The starting design is a 72-residue helical minibinder modelled against a bacterial enzyme, 2-amino-4-hydroxy-6-hydroxymethyldihydropteridine pyrophosphokinase.

Target sequence: MYAYVGLGSNMGDRAGYLLLAVRGLMDAGLKVRRLSSVYETEPVDIIEQPAFLNMIAELEGDSLPAPEQLLARLLRIEYLLGRRRDVRRGPRTIDLDLLLYGDELRATEFLTLPHPRIAERRFVLVPLAELVPHLLHPSLHCTISQLLAETSDHSKVTRWKAGMRAEG

Starting binder: SKERELNPGERRHYMKLIQDFVRKYFEYRDAARSEDDARRADEVLDKIRSIFRKKLIGLLFEEGYRYVEARR

In silico complex, binder last:
């Protein structure tokens, strides 16, 4: 079995923060099995924030801690990379979200698994469908591809490549 | 217009980041128990290379890779 972690950044050197986060997963003793491509998500109707870069890491199950301990390690990586959980309105250098942990279900104040908004977020579904289009969501009983096709989220999510816009 | 050049501090930052990642990649590669595991480690490295495809940063990645490789 595998776990899936969403990585996102909308501030500073976004791609640099994604690389630091991947190294952070490795430094936390987690075995990264695969990475999705990086995707850019347009801001929702407002404004002034830079677009997010998003990607997903697939973690090898044989070396995983329990789901709660995995979340604690992700929170520590965010902290070390400059995100402050106690500053709710502060900018975000990096977000690490635990999306799926095999078929485990959690519904506590500390941890919800599967992540409650997977089916509503194209910036999650697109990279997740790149890696595991046929994976069944353990409580919705739909494949990731089905969730992507059915989502009400119509945000523009495009594969990110450095220099893509300057390639005229 | 011209692509912005990295200053010496930015170059050191990216070189350190790249070398630290490449060392971790070689640890995974060296610990691989099967051809499948070795191939997956190589795929992770290749995906990271594609993220740093910008001309100057891509050159730093290959420089950092060779530096680490030479010291294994």

The binder's first helix lays L17, F21, K24 and Y28 along a target helix bearing L19, L20 and M26. Its second helix sets K47, I48 and I51 against the target's stretch from L35 to V38. All structures and binding outcomes here are computational estimates, and none has been measured. Every mutation is in the binder and is judged against the best design so far.

Q: Is the Y28K variant a stronger binder than the starting design?

A: No, it is predicted to be much weaker. Y28 rests against target M26 and hydrogen-bonds to the backbone of target L30. With lysine, no reliable binding arrangement emerges, perhaps because a flexible, charged chain cannot replace the ring.

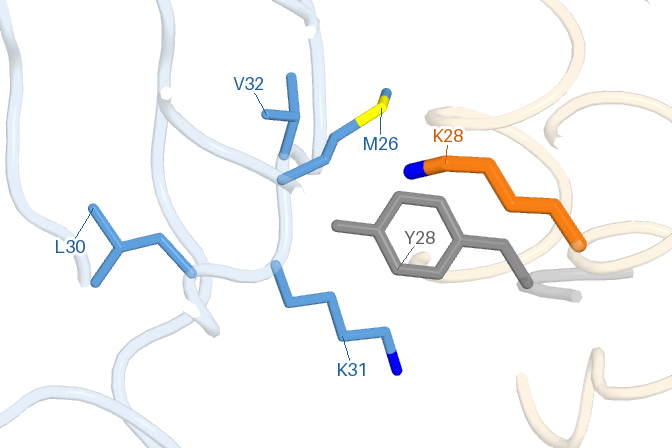
Y28K is overlaid on the earlier pose, with the old side chain gray, the new one orange and target M26, L30, K31 and V32 blue. In every panel, a dashed line is a polar contact in that particular model; a bond that most other predictions lack is treated as absent in the text.

Q: Would you keep the I48W variant or drop it?

A: Drop it; predicted binding suffers badly. In the second helix, I48 nestles against target L19 and L35. The variant cannot be placed with confidence, which suggests that tryptophan is too bulky for this spot.

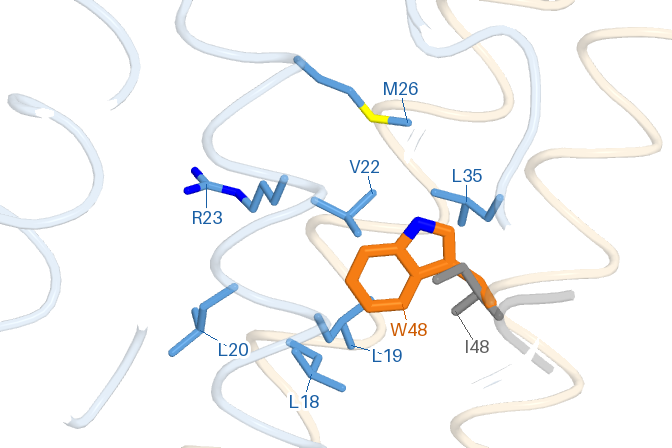
I48W is overlaid on the earlier pose near target L19, V22, M26 and L35.

Q: What would you expect Y28L to do to binding strength, if anything?

A: Probably weaken it greatly, according to the prediction. Leucine could in principle suit target M26, but it lacks tyrosine's reach and its hydrogen bond to target L30. The binder's position becomes uncertain.

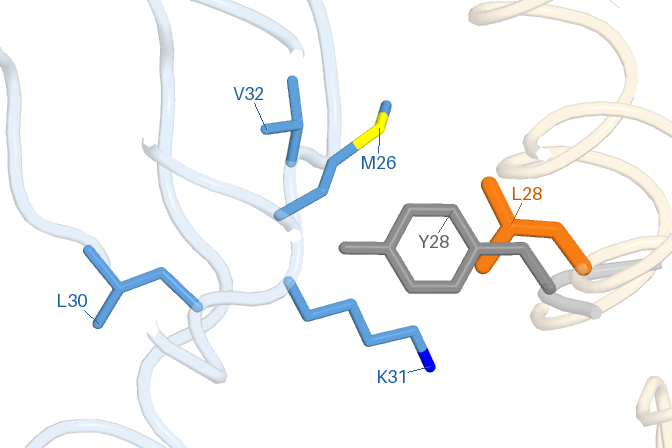
Y28L is overlaid on the earlier pose beside target M26 and L30.

Q: Is binding lost with Y14K?

A: Yes, computed binding declines steeply. Y14, in the first helix, leans on target D13 and hydrogen-bonds to it. Lysine might have paired with that aspartate, yet no convincing complex forms, so opposite charge alone seems insufficient.

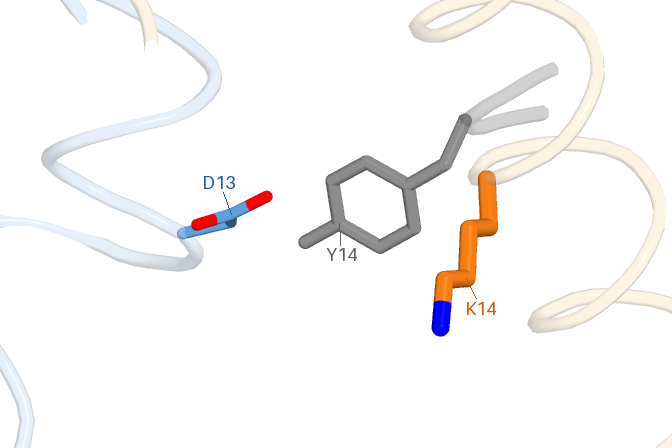
Y14K is overlaid on the earlier pose beside target D13.

Q: After Y28T, does the binder bind the target more or less avidly?

A: Far less avidly, the model suggests. Threonine retains a hydroxyl but is probably too short to reach target M26 and L30 as tyrosine does, and it is a poor helix former. No dependable fit appears.

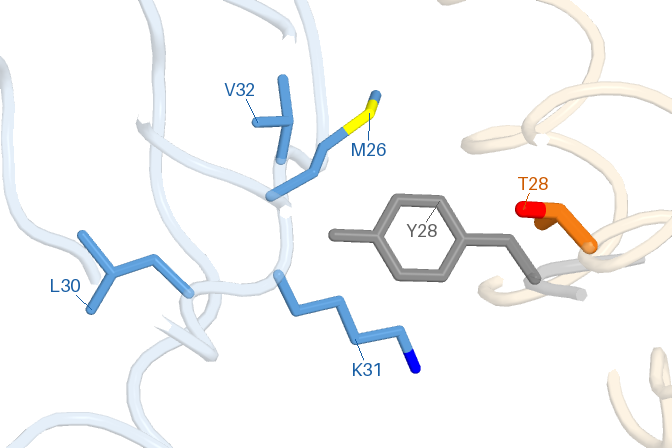
Y28T is overlaid on the earlier pose near target M26, L30, K31 and V32.

Q: Is D30E deleterious to binding of the target?

A: No; it is predicted to be advantageous, and it is carried forward. Neither acid at this first-helix position touches the target consistently. Elsewhere, binder F21 gains contact with target V22 and R23, and binder K24 settles against target D27. Binder D20 and K54 loosen from target R23 and A162, respectively, and binder Y28 loses its hydrogen bond. The benefit looks indirect, possibly reflecting glutamate's greater preference for helices.

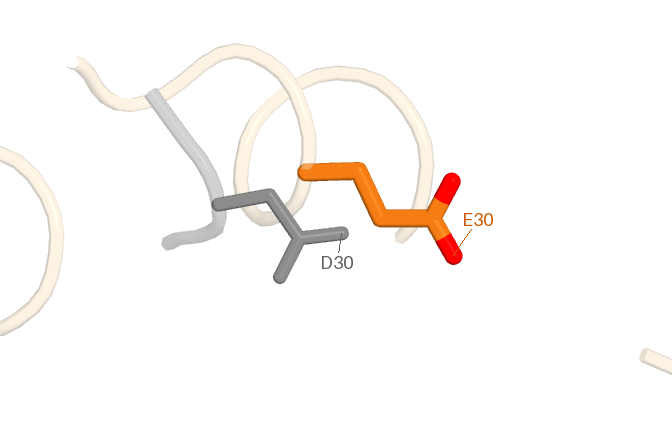
D30E is shown with no target residue near enough to draw.

Q: Is the F21Y variant a stronger binder than the best design so far?

A: No, it is computed to be far weaker, with no trustworthy placement. F21 sits among target L19, V22 and R23, where an added hydroxyl may be buried without a partner.

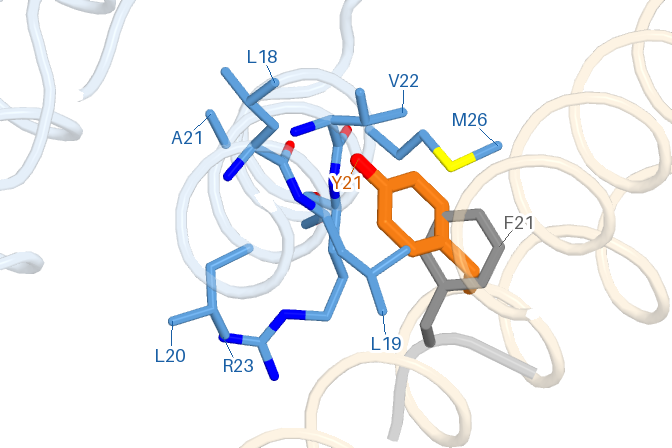
F21Y is overlaid on the earlier pose among target L19, V22, R23 and M26.

Q: Would you keep the Y28E variant or drop it?

A: Drop it; modelled binding suffers severely. Y28 now lies against target M26 and K31. Glutamate could attract the lysine, but the binder finds no settled position, perhaps for want of the ring's broad surface.

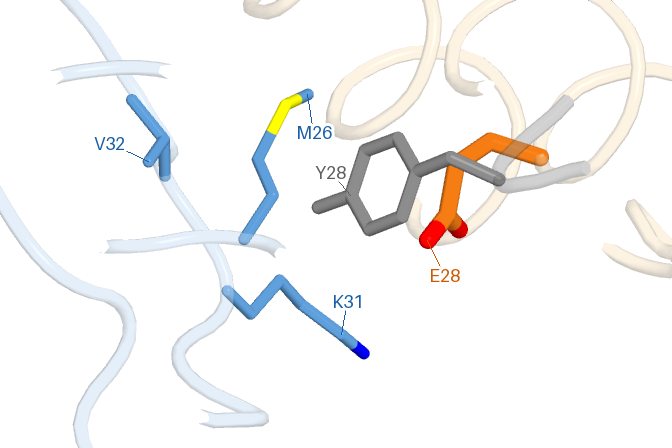
Y28E is overlaid on the earlier pose beside target M26, K31 and V32.

Q: What, if anything, would you expect F21L to do to binding?

A: Probably weaken it sharply, the calculation indicates. Leucine is hydrophobic too, but may be too small to fill the space F21 occupies against target L19, V22 and R23. The resulting complex is poorly defined.

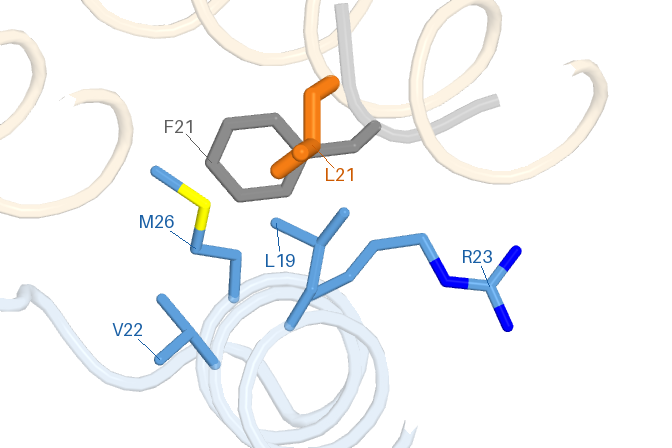
F21L is overlaid on the earlier pose near target L19, V22, R23 and M26.

Q: Is binding lost with I57L?

A: Yes, predicted binding falls a long way, and the placement becomes unreliable. I57, in the third helix, only grazes target D13, so its contacts do not explain so large an effect.

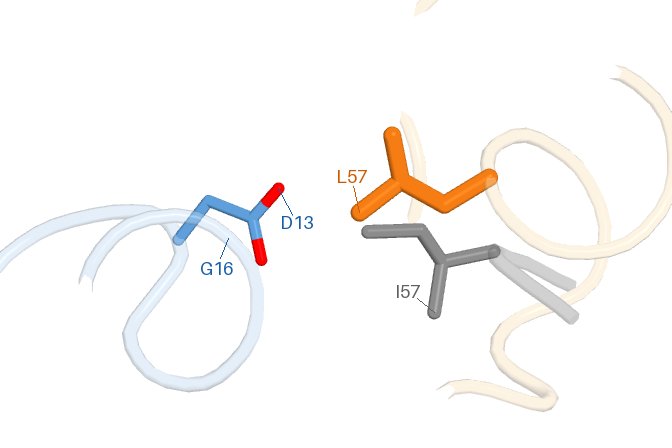
I57L is shown with target D13 and G16.

Q: After Y28F, does the binder hold the target more or less avidly?

A: Much less avidly, by prediction. Phenylalanine keeps the ring that meets target M26 and K31, yet yields no secure fit. The hydroxyl apparently matters, though the contacts do not say why: its bond to target L30 is already absent in the best design so far.

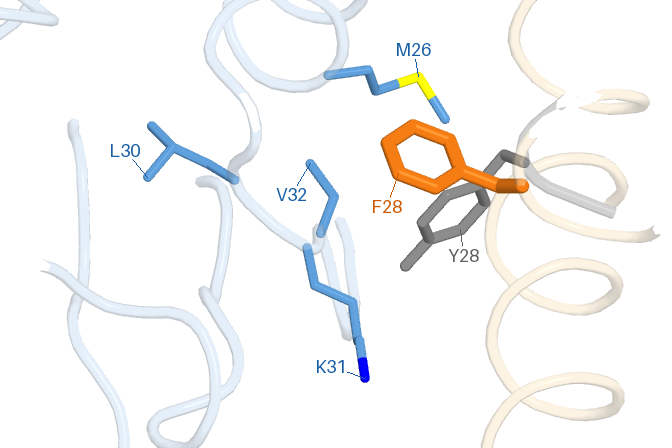
Y28F is shown with target M26, L30, K31 and V32.

Q: Is K54A deleterious to binding?

A: No; it is computed to be highly advantageous, and it joins D30E. The second-helix lysine only brushes target A162, whereas alanine tucks against target W160 as the binder shifts. Binder L17 and D20 gain contact with target R23. There are apparent costs: binder K16 nears that same positive arginine, binder K24 loses its salt bridge to target D27, and binder Y14 keeps only its hydrogen bond to target D13. A small nonpolar side chain may allow better seating overall.

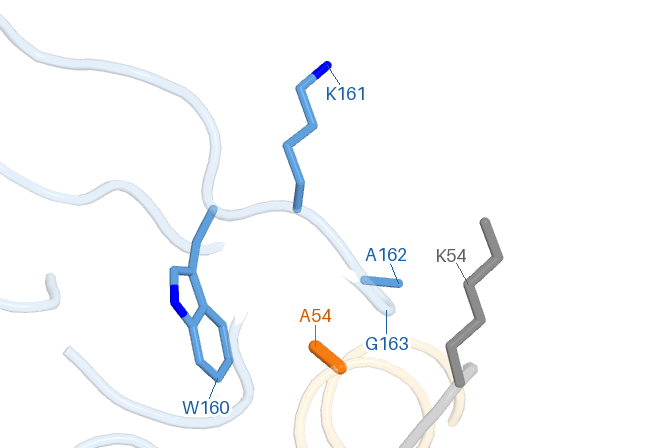
K54A is shown near target W160 and A162, with the old binder overlaid on the new pose.

Q: Is the K47V variant a stronger binder than the best design so far?

A: No, it is expected to be much weaker. From the second helix, K47 runs along target L35, S36 and S37, hydrogen-bonds to the L35 backbone and forms a salt bridge with target E130. Valine instead meets target L19 in a shifted pose, and binder F21, Y28 and V44 lose contacts. Lysine's polar links probably hold the binder in register.

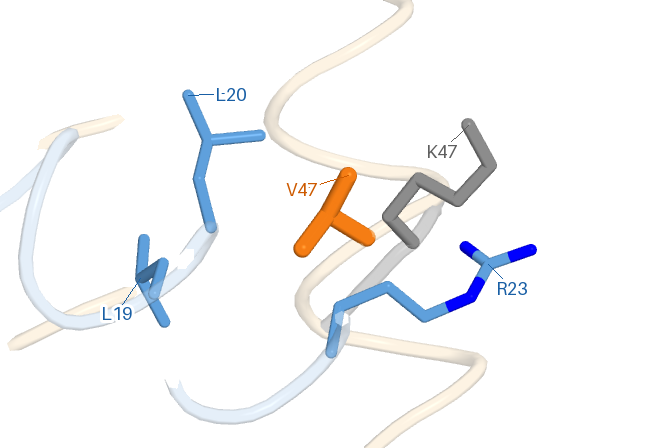
K47V is shown near target L19, L20 and R23, with the old binder overlaid on the new pose.

Q: Would you keep the R53I variant or drop it?

A: Drop it; predicted binding suffers greatly. Neither residue at this second-helix position has a lasting contact with the target, so the interface offers no direct explanation.

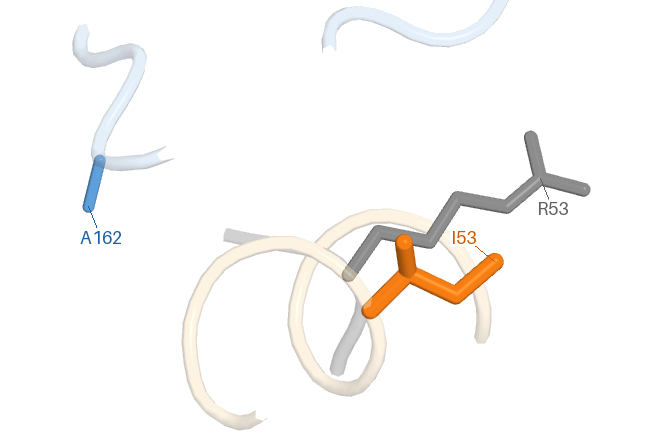
R53I is shown with target A162.

Q: What would you expect Y14H to do to binding strength?

A: Probably reduce it a great deal, going by the model. Histidine can form hydrogen bonds, but may not reach target D13 as the longer tyrosine does. No clear binding mode results.

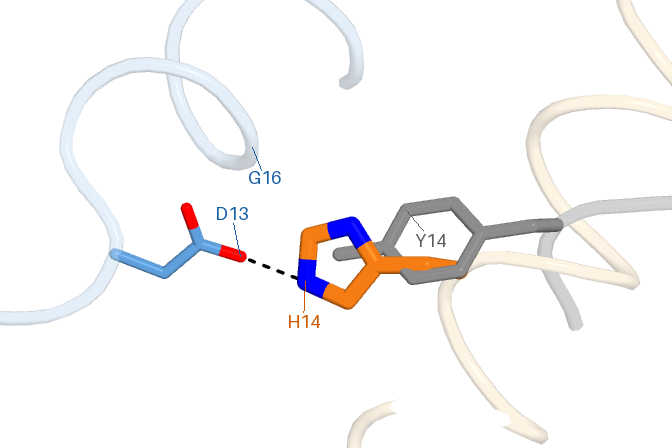
Y14H is shown with target D13 and G16.

Q: Is binding lost with F21Q?

A: Yes, computed binding drops heavily. F21 now touches target L19, V22, R23 and M26. A polar amide likely suits this largely oily patch poorly, and the variant cannot be positioned reliably.

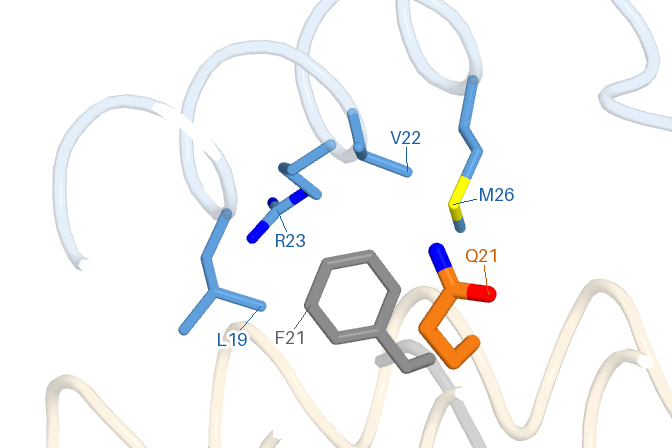
F21Q is overlaid on the earlier pose among target L19, V22, R23 and M26.

The best design overall carries D30E and K54A. Its interface is modelled with confidence, and it is predicted to bind far better than the start.

Final binder: SKERELNPGERRHYMKLIQDFVRKYFEYREAARSEDDARRADEVLDKIRSIFRAKLIGLLFEEGYRYVEARR

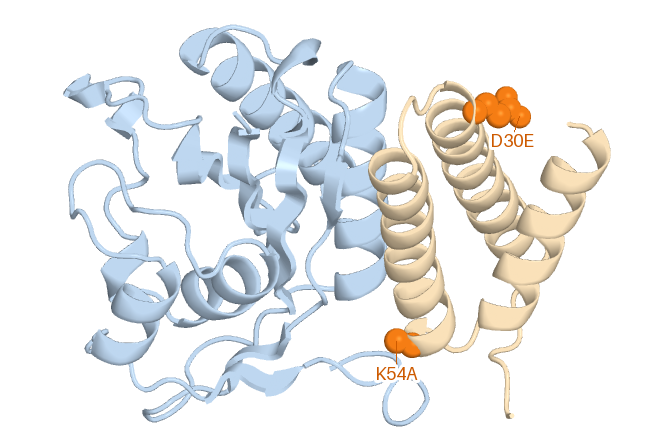
The final complex shows the target in pale blue and the binder in pale orange, with D30E and K54A as orange spheres.

For this target, the predictions favor a hydrophobic center with well-placed polar groups around it. Binder F21 covers the patch around target V22 and M26, while binder I48, I51 and F52 together cover target L19, L35 and V38. Around them, binder Y14 hydrogen-bonds to target D13, binder D20 pairs with target R23, and binder K47 links the target's L35 backbone to E130.

Among the residues tried, the preferred binder has tyrosine at 14 and 28, phenylalanine at 21, lysine at 47, isoleucine at 48 and a small alanine at 54, facing target W160. Binder E30, R53 and I57 are also favored, for reasons direct contacts do not reveal. The predictions argue against a smaller or more polar residue at 21, great bulk at 48 and a short nonpolar residue at 47. They also caution against assuming that similar side chains are interchangeable, since adding a hydroxyl at 21 and removing one at 28 both fare poorly.